# A nanobody against bacterial 7,8-dihydroneopterin aldolase

The target, the folate biosynthesis enzyme 7,8-dihydroneopterin aldolase: MSVKGDRITLSNMVFYGYHGVFEGEKELGQRFEVDVELHMSLLVPGQTDDLEQSVNYVDVYTIVQDIVQERTYNLIEAVAENIAGEILSAYSVDYVVVRVRKPSVPMGGVIDHVEVEITRHSRG

The starting binder, a nanobody (VHH): QVQLQESGGGLVQAGGSLRLSCAASGRDDSVRAMGWFRQAPGKEREFVAAIYFIASYTNYADSVKGRFTISRDNAKNTVYLQMNSLKPEDTAVYYCAAGQFLSRRGKADYWGQGTQVTVSS

The two are predicted to dock like this:
């Protein structure tokens, strides 16, 4: 059992957004799914029971909701990049992992979605 | 259960500055954000800026980034919009808004009555 790998994970946050290069995507929108991992030590907040030593994940959810729901990007890579950037600006974490899933419409196809996953480290 | 009162609007020359204030009274523990929207004559109301009560999250419309700054006095439940380098296209009625979430598409739980900002060329 190791404290290495401590993290807070927000799994499968679902929002309706208007991202994509195709005009129909920007006008009609679609469902997007997001995961966020906040990689940081949880030792101190665990010992003190003090939210100020941790991250309020309701606030993280709000940031993600704003970016996915209210902004418009061509690529889900840009969605993920902006989520990571805002989180790293707002919180003192070691690194963040962001996954963004965009549904696929298979026309005889075999996939359920396209997913982008990025990892971004704090740089100070 | 929250009432919002704007102040600080007026007439200013292009390139000038104004500071808007919005004082919140009453109580609603679900309110987590305050901000500003604006509406020019014959146009739809548009998002300007929001401040969430988490310490580092502010959000601006692209058209005002770098010129406008939103800030909050936590002790007085008052939010300010510092508007610099004003342009005639900033002319509008500015509305304070509050809620759990401020949607860029114009949704909020509480609205002020608005204050007129006029920027002359």
């Amino acid at each position: 059992m190791s404290v290495k790998g401590d993290r807070i994970t927000l799994s499968n946050m679902v929002f309706y957004g208007y991202h994509g290069v195709f005009e129909g995507e920007k006008e009609l929108g679609q469902r997007f799914e997001v995961d966020v991992e906040l990689h940081m030590s949880l030792l101190v907040p665990g010992q003190t029971d003090d939210l100020e030593q941790s991250v309020n994940y309701v606030d993280v959810y709000t940031i993600v909701q704003d970016i996915v729901q209210e902004r418009t990007y061509n690529l889900i890579e840009a969605v993920a990049e902006n989520i990571a950037g805002e989180i790293l600006s707002a919180y003192s974490v070691d690194y963040v992992v962001v996954r963004v899933r965009k549904p696929s419409v298979p026309m005889g196809g075999v996939i359920d979605h396209v997913e982008v996953e990025i990892t971004r480290h704090s740089r100070g | 259960q929250v009432q919002l009162q704007e102040s600080g609007g007026g007439l200013v020359q292009a390139g000038g500055s104004l500071r808007l204030s919005c004082a919140a009274s009453g109580r609603d523990d679900s309110v987590r954000a305050m901000g500003w929207f604006r509406q020019a004559p014959g146009k739809e109301r548009e998002f300007v800026a929001a401040i969430y009560f988490i310490a580092s999250y502010t959000n601006y419309a692209d058209s005002v980034k770098g010129r406008f700054t939103i800030s909050r006095d936590n002790a007085k439940n008052t939010v300010y919009l510092q508007m610099n380098s004003l342009k005639p296209e900033d002319t509008a009625v500015y509305y304070c808004a509050a809620g759990q979430f401020l949607s860029r598409r114009g949704k909020a739980d509480y609205w002020g009555q608005g204050t007129q900002v006029t920027v002359s060329s």

The site on the target is largely helical. It includes a stretch carrying Asp59, Thr62, Ile63, Gln65, Asp66, Ile67, Gln69 and Glu70, followed by a loop with Arg71 and Thr72. Tyr18, Lys26, Glu27, Glu86, Ala90 and Tyr91 complete the surface. Residues are numbered sequentially along each chain, without an antibody numbering scheme.

Every structure here is predicted, and every binding outcome is inferred from those predictions rather than measured. Each design is made from the best one so far, called the current lead, and compared with it. The changes fall in the nanobody's binding loops: CDR1, CDR2 and CDR3.

## CDR2 and its neighboring loops

The first design changes binder Ser56 to Trp and Asn59 to Leu, both in CDR2. The predicted effect on affinity is detrimental. Two small polar side chains become larger and hydrophobic, which generally pays only if they find a surface to bury against. Neither this design nor the starting nanobody can be placed reliably on the target, so contacts cannot explain the result. The starting sequence remains the current lead.

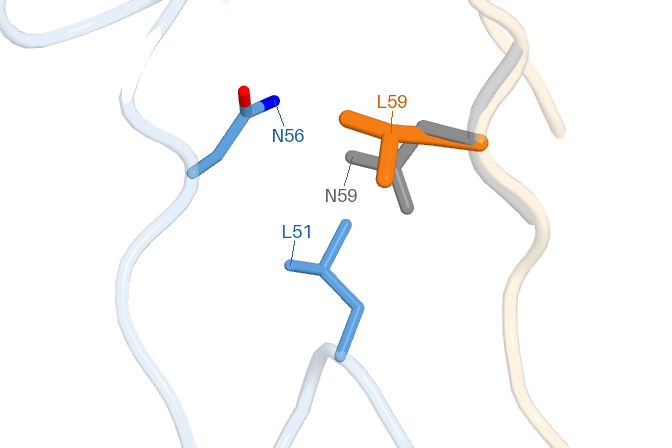
Binder Asn59 to Leu near target Leu51 and Asn56, with the old side chain in gray, the new one in orange and target residues in blue. In every panel, a dashed line is a polar contact in that particular model; some don't hold up in repeat predictions, and the text doesn't count them.

For Asn59 to Asp in CDR2 with Ser103 to Arg in CDR3, predicted binding to the target is lower. One loop gains a negative charge and the other a long, positive side chain. The binding mode is still unresolved, and we cannot tell which change does the harm.

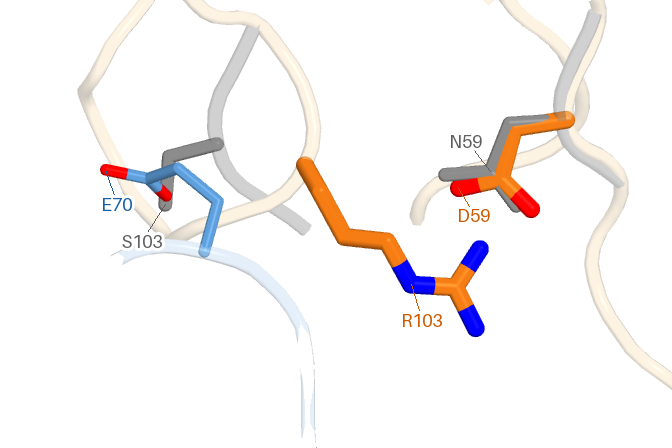
Binder Ser103 to Arg and Asn59 to Asp, shown with target Glu70.

If Tyr52 to Trp in CDR2 is tested, it is expected to come out behind the current lead. The position stays aromatic but loses its hydroxyl and gains a larger ring system. Either difference might matter, though there is no trustworthy complex in which to check.

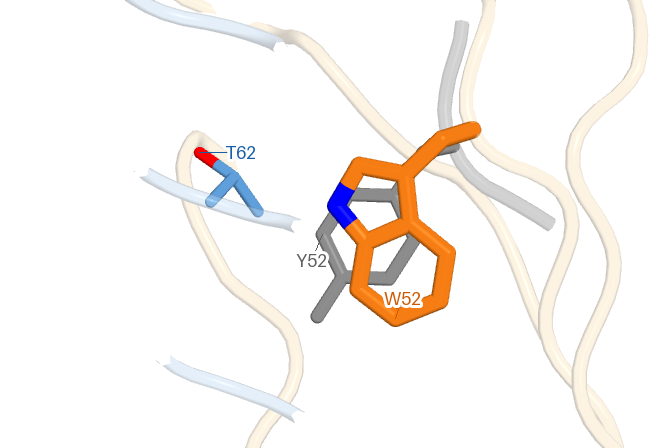
Binder Tyr52 to Trp, shown with target Thr62.

Changing Arg32 to Thr in CDR1 together with Tyr57 to Thr in CDR2 weakens predicted binding. Threonine is short and branched, supplying neither the charge of arginine nor the broad ring of tyrosine. With the nanobody's position uncertain before and after, neither loss can be tied to a partner on the target.

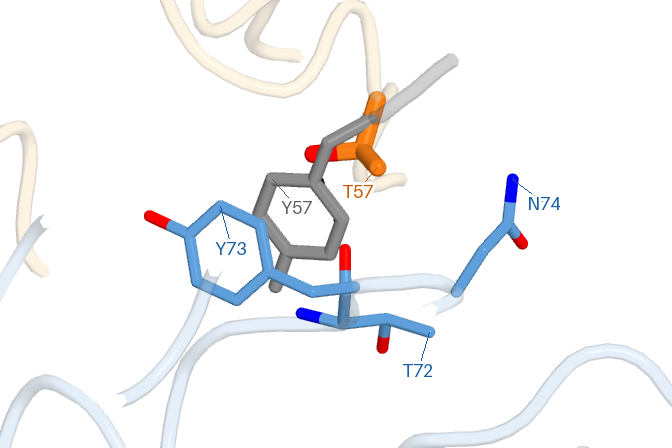
Binder Tyr57 to Thr, shown with target Thr72, Tyr73 and Asn74.

In terms of modelled binding, Tyr57 to Asp in CDR2 with Ser103 to Gly in CDR3 is a step backward from the current lead. A ring gives way to a short acid, while glycine removes a hydroxyl and allows more backbone motion. Again, no dependable arrangement of the two proteins emerges to explain the outcome.

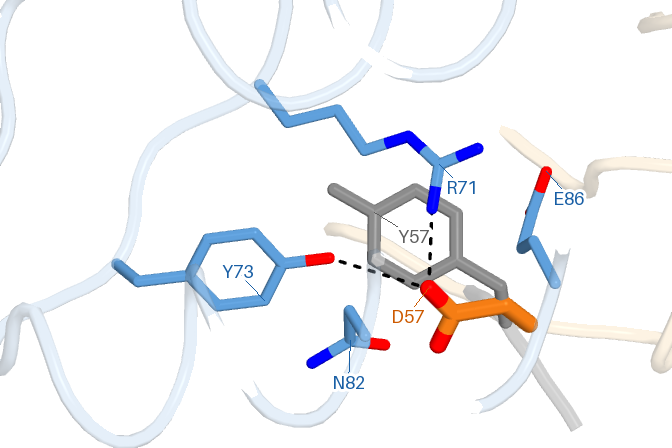
Binder Tyr57 to Asp, shown with target Arg71, Tyr73, Asn82 and Glu86.

The next design pairs Arg32 to Gln in CDR1 with Asn59 to Phe in CDR2. Its computed effect on affinity is unfavorable. Glutamine keeps position 32 polar but drops its charge, and phenylalanine makes position 59 much bulkier. The modelled interface is too uncertain to say what either residue meets.

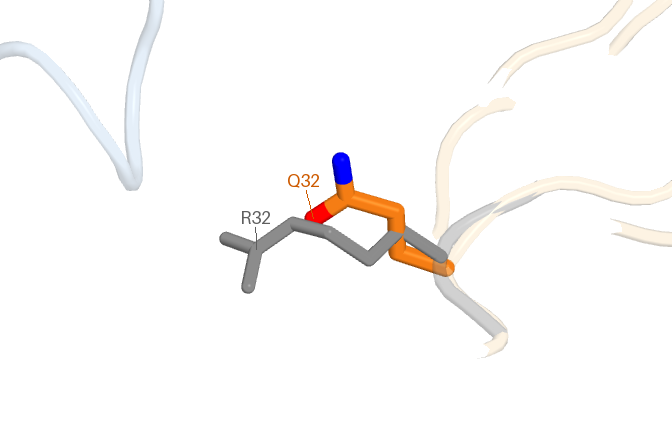
Binder Arg32 to Gln, with no target residue close enough to be drawn.

For Phe101 to Arg with Arg105 to Thr, both in CDR3, expected binding is lower. The loop keeps its net charge, but that charge moves and an aromatic ring disappears. There are no reliable contacts to interpret, and the starting sequence is still the current lead.

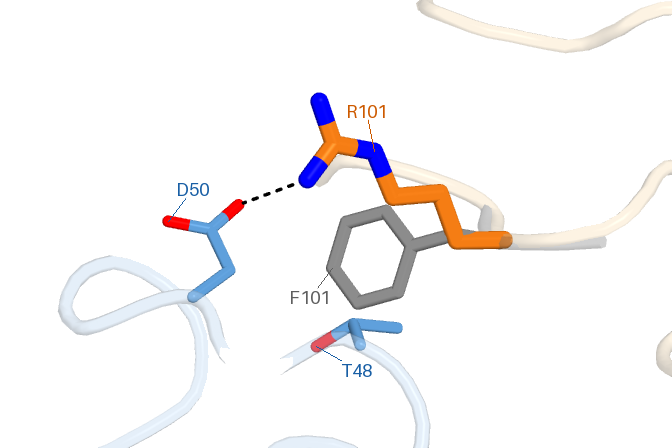
Binder Phe101 to Arg, shown with target Thr48 and Asp50.

If Asn59 to Val in CDR2 is tested alone, the prediction puts it ahead of the current lead. The nanobody now takes up a credible position, with binder Val59 resting against target Asp66. Valine is compact and nonpolar, and its branching favors an extended backbone, so it may help CDR2 sit against the helix.

The earlier Leu, Asp and Phe at this position each came with a second change, so they do not establish that only valine fits. Val59 is carried forward in the new lead.

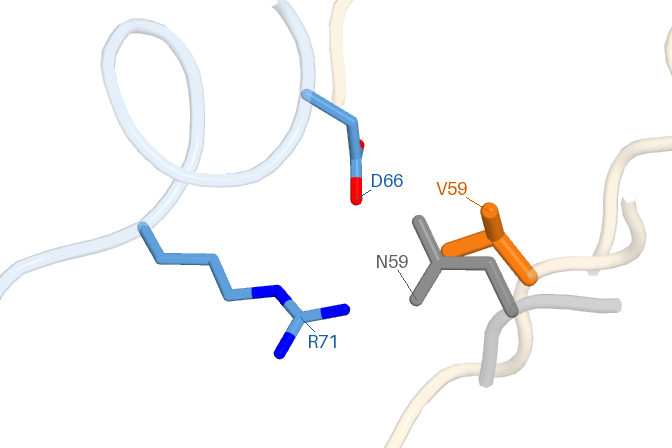
Binder Asn59 to Val, shown with target Asp66 and Arg71.

## The helix face around target Thr62 and Asp66

Changing Tyr57 to Glu in CDR2 and Arg105 to Leu in CDR3 greatly weakens predicted binding. In the current lead, binder Tyr57 lies against target Ile63 and Asp66 and forms a hydrogen bond to Asp66. Binder Arg105 only grazes target Tyr18, Gln69 and Glu70.

After the changes, the complex is no longer well defined. Replacing a hydrogen-bonding ring with an acid beside target Asp66 is a plausible cause, although the loss of Arg105 may contribute too.

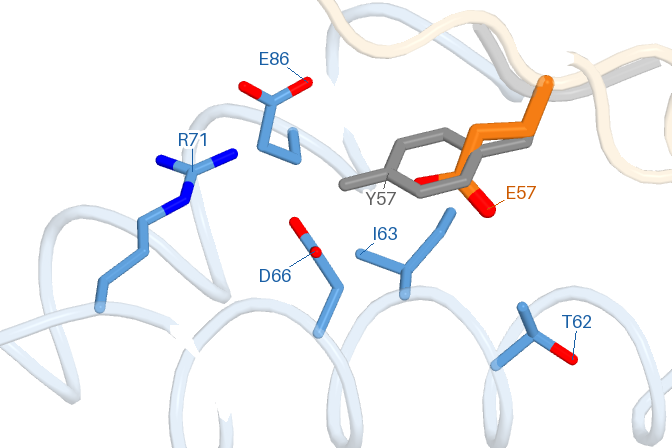
Binder Tyr57 to Glu, shown with target Thr62, Ile63, Asp66, Arg71 and Glu86.

In terms of predicted binding, Val31 to Thr in CDR1 with Tyr52 to Arg in CDR2 is a large step backward. Binder Val31 has no consistent partner on the target, whereas Tyr52 sits against target Thr62. The altered nanobody cannot be placed with confidence. A flexible, charged arginine may be a poor substitute for a flat ring here, but Thr31 could also disturb its own loop.

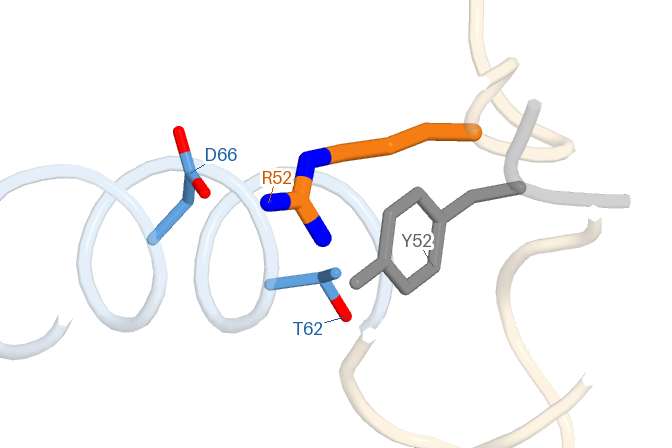
Binder Tyr52 to Arg, shown with target Thr62 and Asp66.

Now consider Phe101 to Gly in CDR3. The expected effect on affinity is strongly detrimental. Binder Phe101 covers target Gln65, Asp66 and Glu70, a reminder that polar residues also have carbon atoms for a ring to pack against. With glycine, the model finds no convincing binding mode. This single change isolates position 101, and the likely costs are lost packing and a floppier loop.

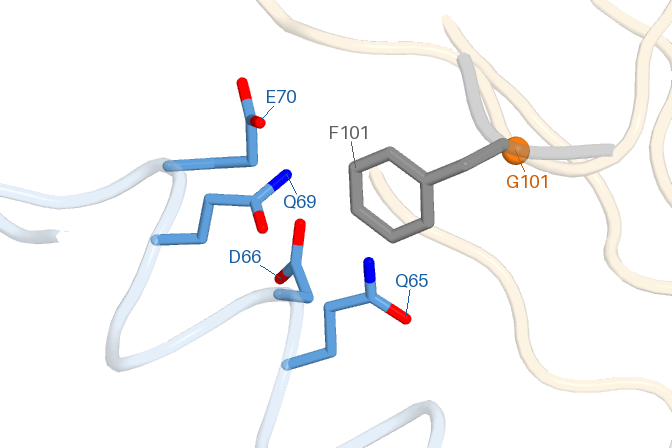
Binder Phe101 to Gly, shown with target Gln65, Asp66, Gln69 and Glu70.

For Arg32 to Glu in CDR1, computed binding is much lower. Binder Arg32 merely brushes target Val58, yet the glutamate version has no settled position on the target. So light a contact does not explain so large a loss. Longer-range electrostatics might: the target helix carries Asp59, Asp66 and Glu70, and reversing a nearby positive charge could turn attraction into repulsion. The current lead keeps Val59 as its only change.

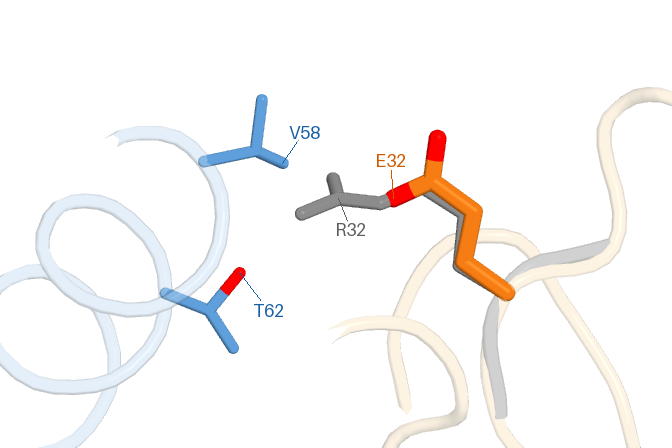
Binder Arg32 to Glu, shown with target Val58 and Thr62.

## The target helix and its adjoining loop

If Phe53 to Trp in CDR2 and Arg104 to Tyr in CDR3 are tested together, they are predicted to come out ahead of the current lead. Neither aromatic residue at position 53 makes a lasting contact with the target. Binder Arg104 forms a salt bridge with target Asp66 and meets Glu70 through packing and a backbone hydrogen bond, but it also lies close to the positive charge of target Arg71.

Tyr104 gives up the salt bridge, packs against target Arg71 and makes a backbone-to-backbone hydrogen bond with Glu70. Meanwhile, binder Tyr52 shifts from target Thr62 to Asp66, where it both packs and hydrogen bonds, and binder Ile54 comes to rest on Thr62. Relief of charge repulsion is a reasonable explanation, though an indirect contribution from Trp53 cannot be excluded. Both changes join Val59 in the current lead.

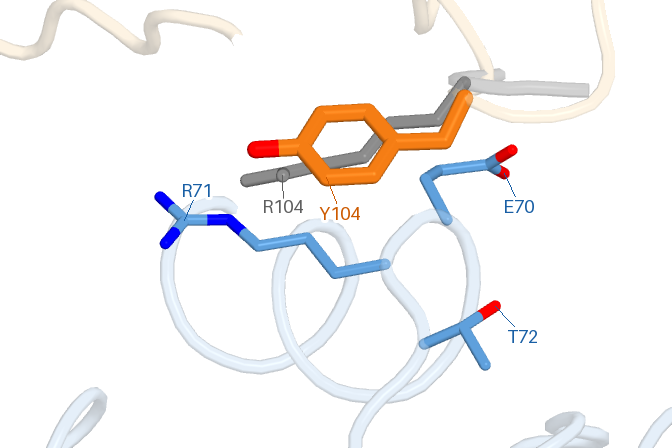
Binder Arg104 to Tyr, shown with target Glu70, Arg71 and Thr72.

Changing Arg32 to Thr in CDR1 and Tyr57 to Gln in CDR2 sharply weakens modelled binding. In the current lead, binder Arg32 has only a glancing contact with target Thr62. Binder Tyr57 is far more engaged, packing against target Ile63, Asp66 and Glu86 and hydrogen bonding to Asp66 and Arg71.

The new design loses its defined placement. Glutamine can form hydrogen bonds but probably cannot replace the ring's packing surface. Because the positive charge at position 32 goes at the same time, the loss cannot be assigned to either change alone.

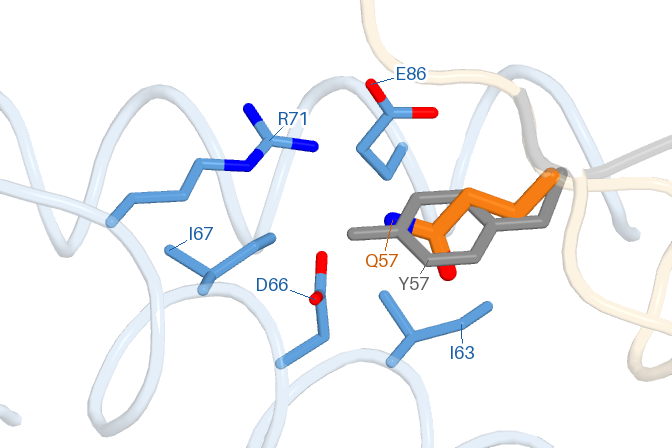
Binder Tyr57 to Gln, shown with target Ile63, Asp66, Ile67, Arg71 and Glu86.

In terms of expected binding, Phe101 to Leu in CDR3 is a step back from the current lead. Binder Phe101 spans target Thr62, Gln65, Asp66 and Glu70, while leucine reaches only Gln65. The effects also spread: binder Tyr52 packs against target Thr62 instead of Asp66, and binder Tyr104 loses its backbone hydrogen bond with target Glu70.

Unlike glycine earlier, leucine preserves a recognizable complex. Together, the two designs suggest that hydrophobic bulk does part of the job and a broad aromatic ring does it better. Phe101 stays.

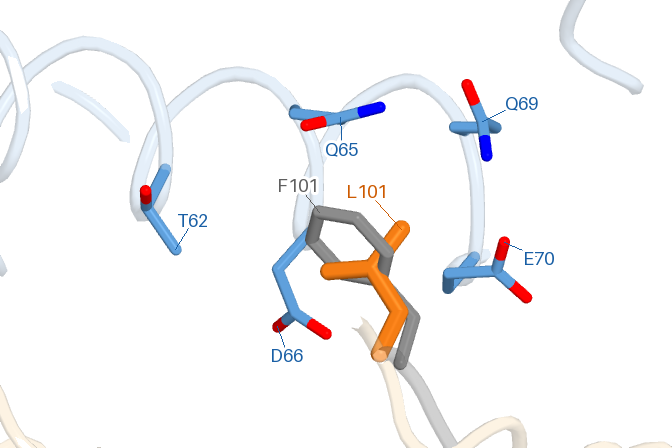
Binder Phe101 to Leu, shown with target Thr62, Gln65, Asp66, Gln69 and Glu70.

The next design combines Arg32 to Lys in CDR1 with Tyr104 to Asp in CDR3. The predicted effect on affinity is strongly beneficial. Binder Lys32 keeps the positive charge, although arginine's faint contact with target Thr62 is gone and no stable contact replaces it. Binder Asp104 retains the backbone hydrogen bond with target Glu70 and the packing against Arg71, then adds a salt bridge to Arg71 and a hydrogen bond to the backbone of Thr72.

Target Arg71 also exchanges partners, losing its hydrogen bond with binder Tyr57 and gaining one with the backbone of binder Leu102. Across Arg, Tyr and Asp, position 104 has moved from positive to neutral to negative beside a positive target residue. Charge complementarity fits that trend, but each step includes a second change, so it remains an inference. Lys32 and Asp104 both enter the current lead.

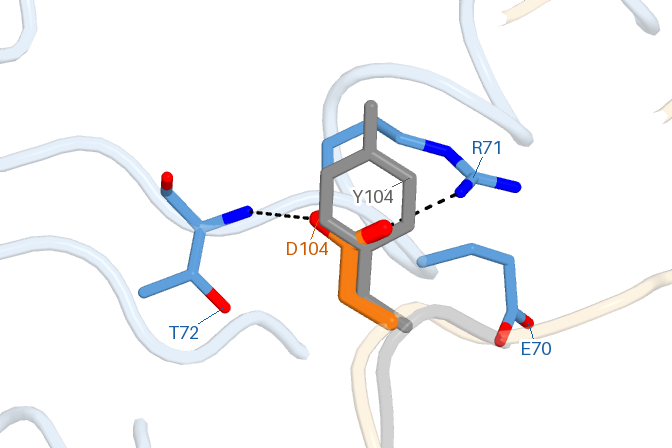
Binder Tyr104 to Asp, shown with target Glu70, Arg71 and Thr72.

For Ser103 to Leu in CDR3, predicted binding is far lower. Binder Ser103 nestles against target Glu70 and hydrogen bonds to it, whereas the leucine version yields no reliable complex. Leucine has no hydroxyl to offer, and its bulk may crowd the glutamate or shield it from water. Ser103 is retained.

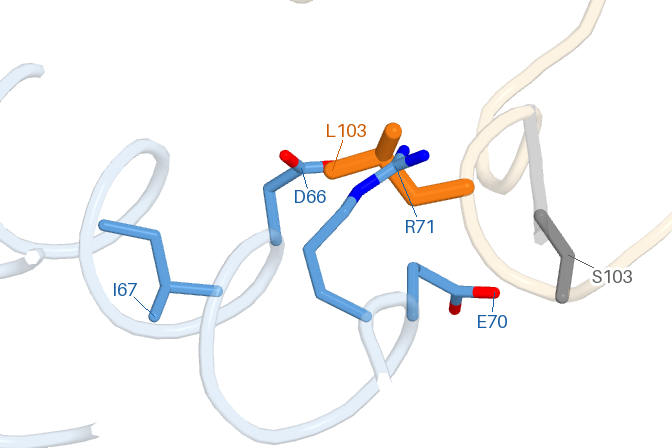
Binder Ser103 to Leu, shown with target Asp66, Ile67, Glu70 and Arg71.

## The interface as a whole

The best design overall has this sequence: QVQLQESGGGLVQAGGSLRLSCAASGRDDSVKAMGWFRQAPGKEREFVAAIYWIASYTVYADSVKGRFTISRDNAKNTVYLQMNSLKPEDTAVYYCAAGQFLSDRGKADYWGQGTQVTVSS

Relative to the start, it carries Arg32 to Lys, Phe53 to Trp, Asn59 to Val and Arg104 to Asp. Its predicted binding is far better, although confidence in the modelled interface is only moderate.

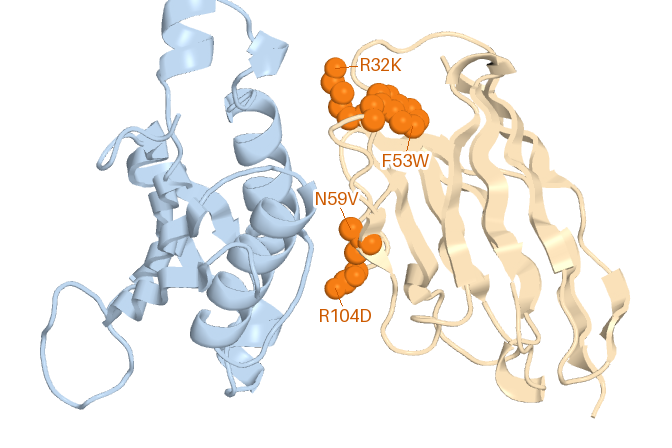
The whole final complex, with the target in pale blue, the binder in pale orange and the side chains that differ from the start as orange spheres.

The predictions favor a binder that lays aromatic rings along the target helix. Binder Tyr52 and Tyr57 combine packing with hydrogen bonds to target Asp66, while binder Phe101 covers the surface from Thr62 to Glu70. Aliphatic side chains fill in around them: binder Ile54 against target Asp59, Thr62 and Ile63, binder Ala55 against target Tyr91, and the compact binder Val59, now against target Arg71.

Where the helix ends, the predictions favor short polar side chains and backbone hydrogen bonds. Binder Ser103 offers a small donor to target Glu70, while the acid of Asp104 and the backbone of Leu102 engage target Arg71. Binder Arg105 extends the interface to target Tyr18 and the backbone of Lys26. A positive residue also appears preferable at binder position 32, despite little direct contact, whereas the value of Trp53 on its own is unknown.

On the binder, the predictions argue against shrinking Phe101, putting a bulky nonpolar residue at 103, placing an acid at 32 or enlarging Tyr52 to Trp. With less certainty, because the evidence comes from paired changes, they also disfavor removing the rings at 52 and 57 or keeping a positive charge at 104 beside target Arg71.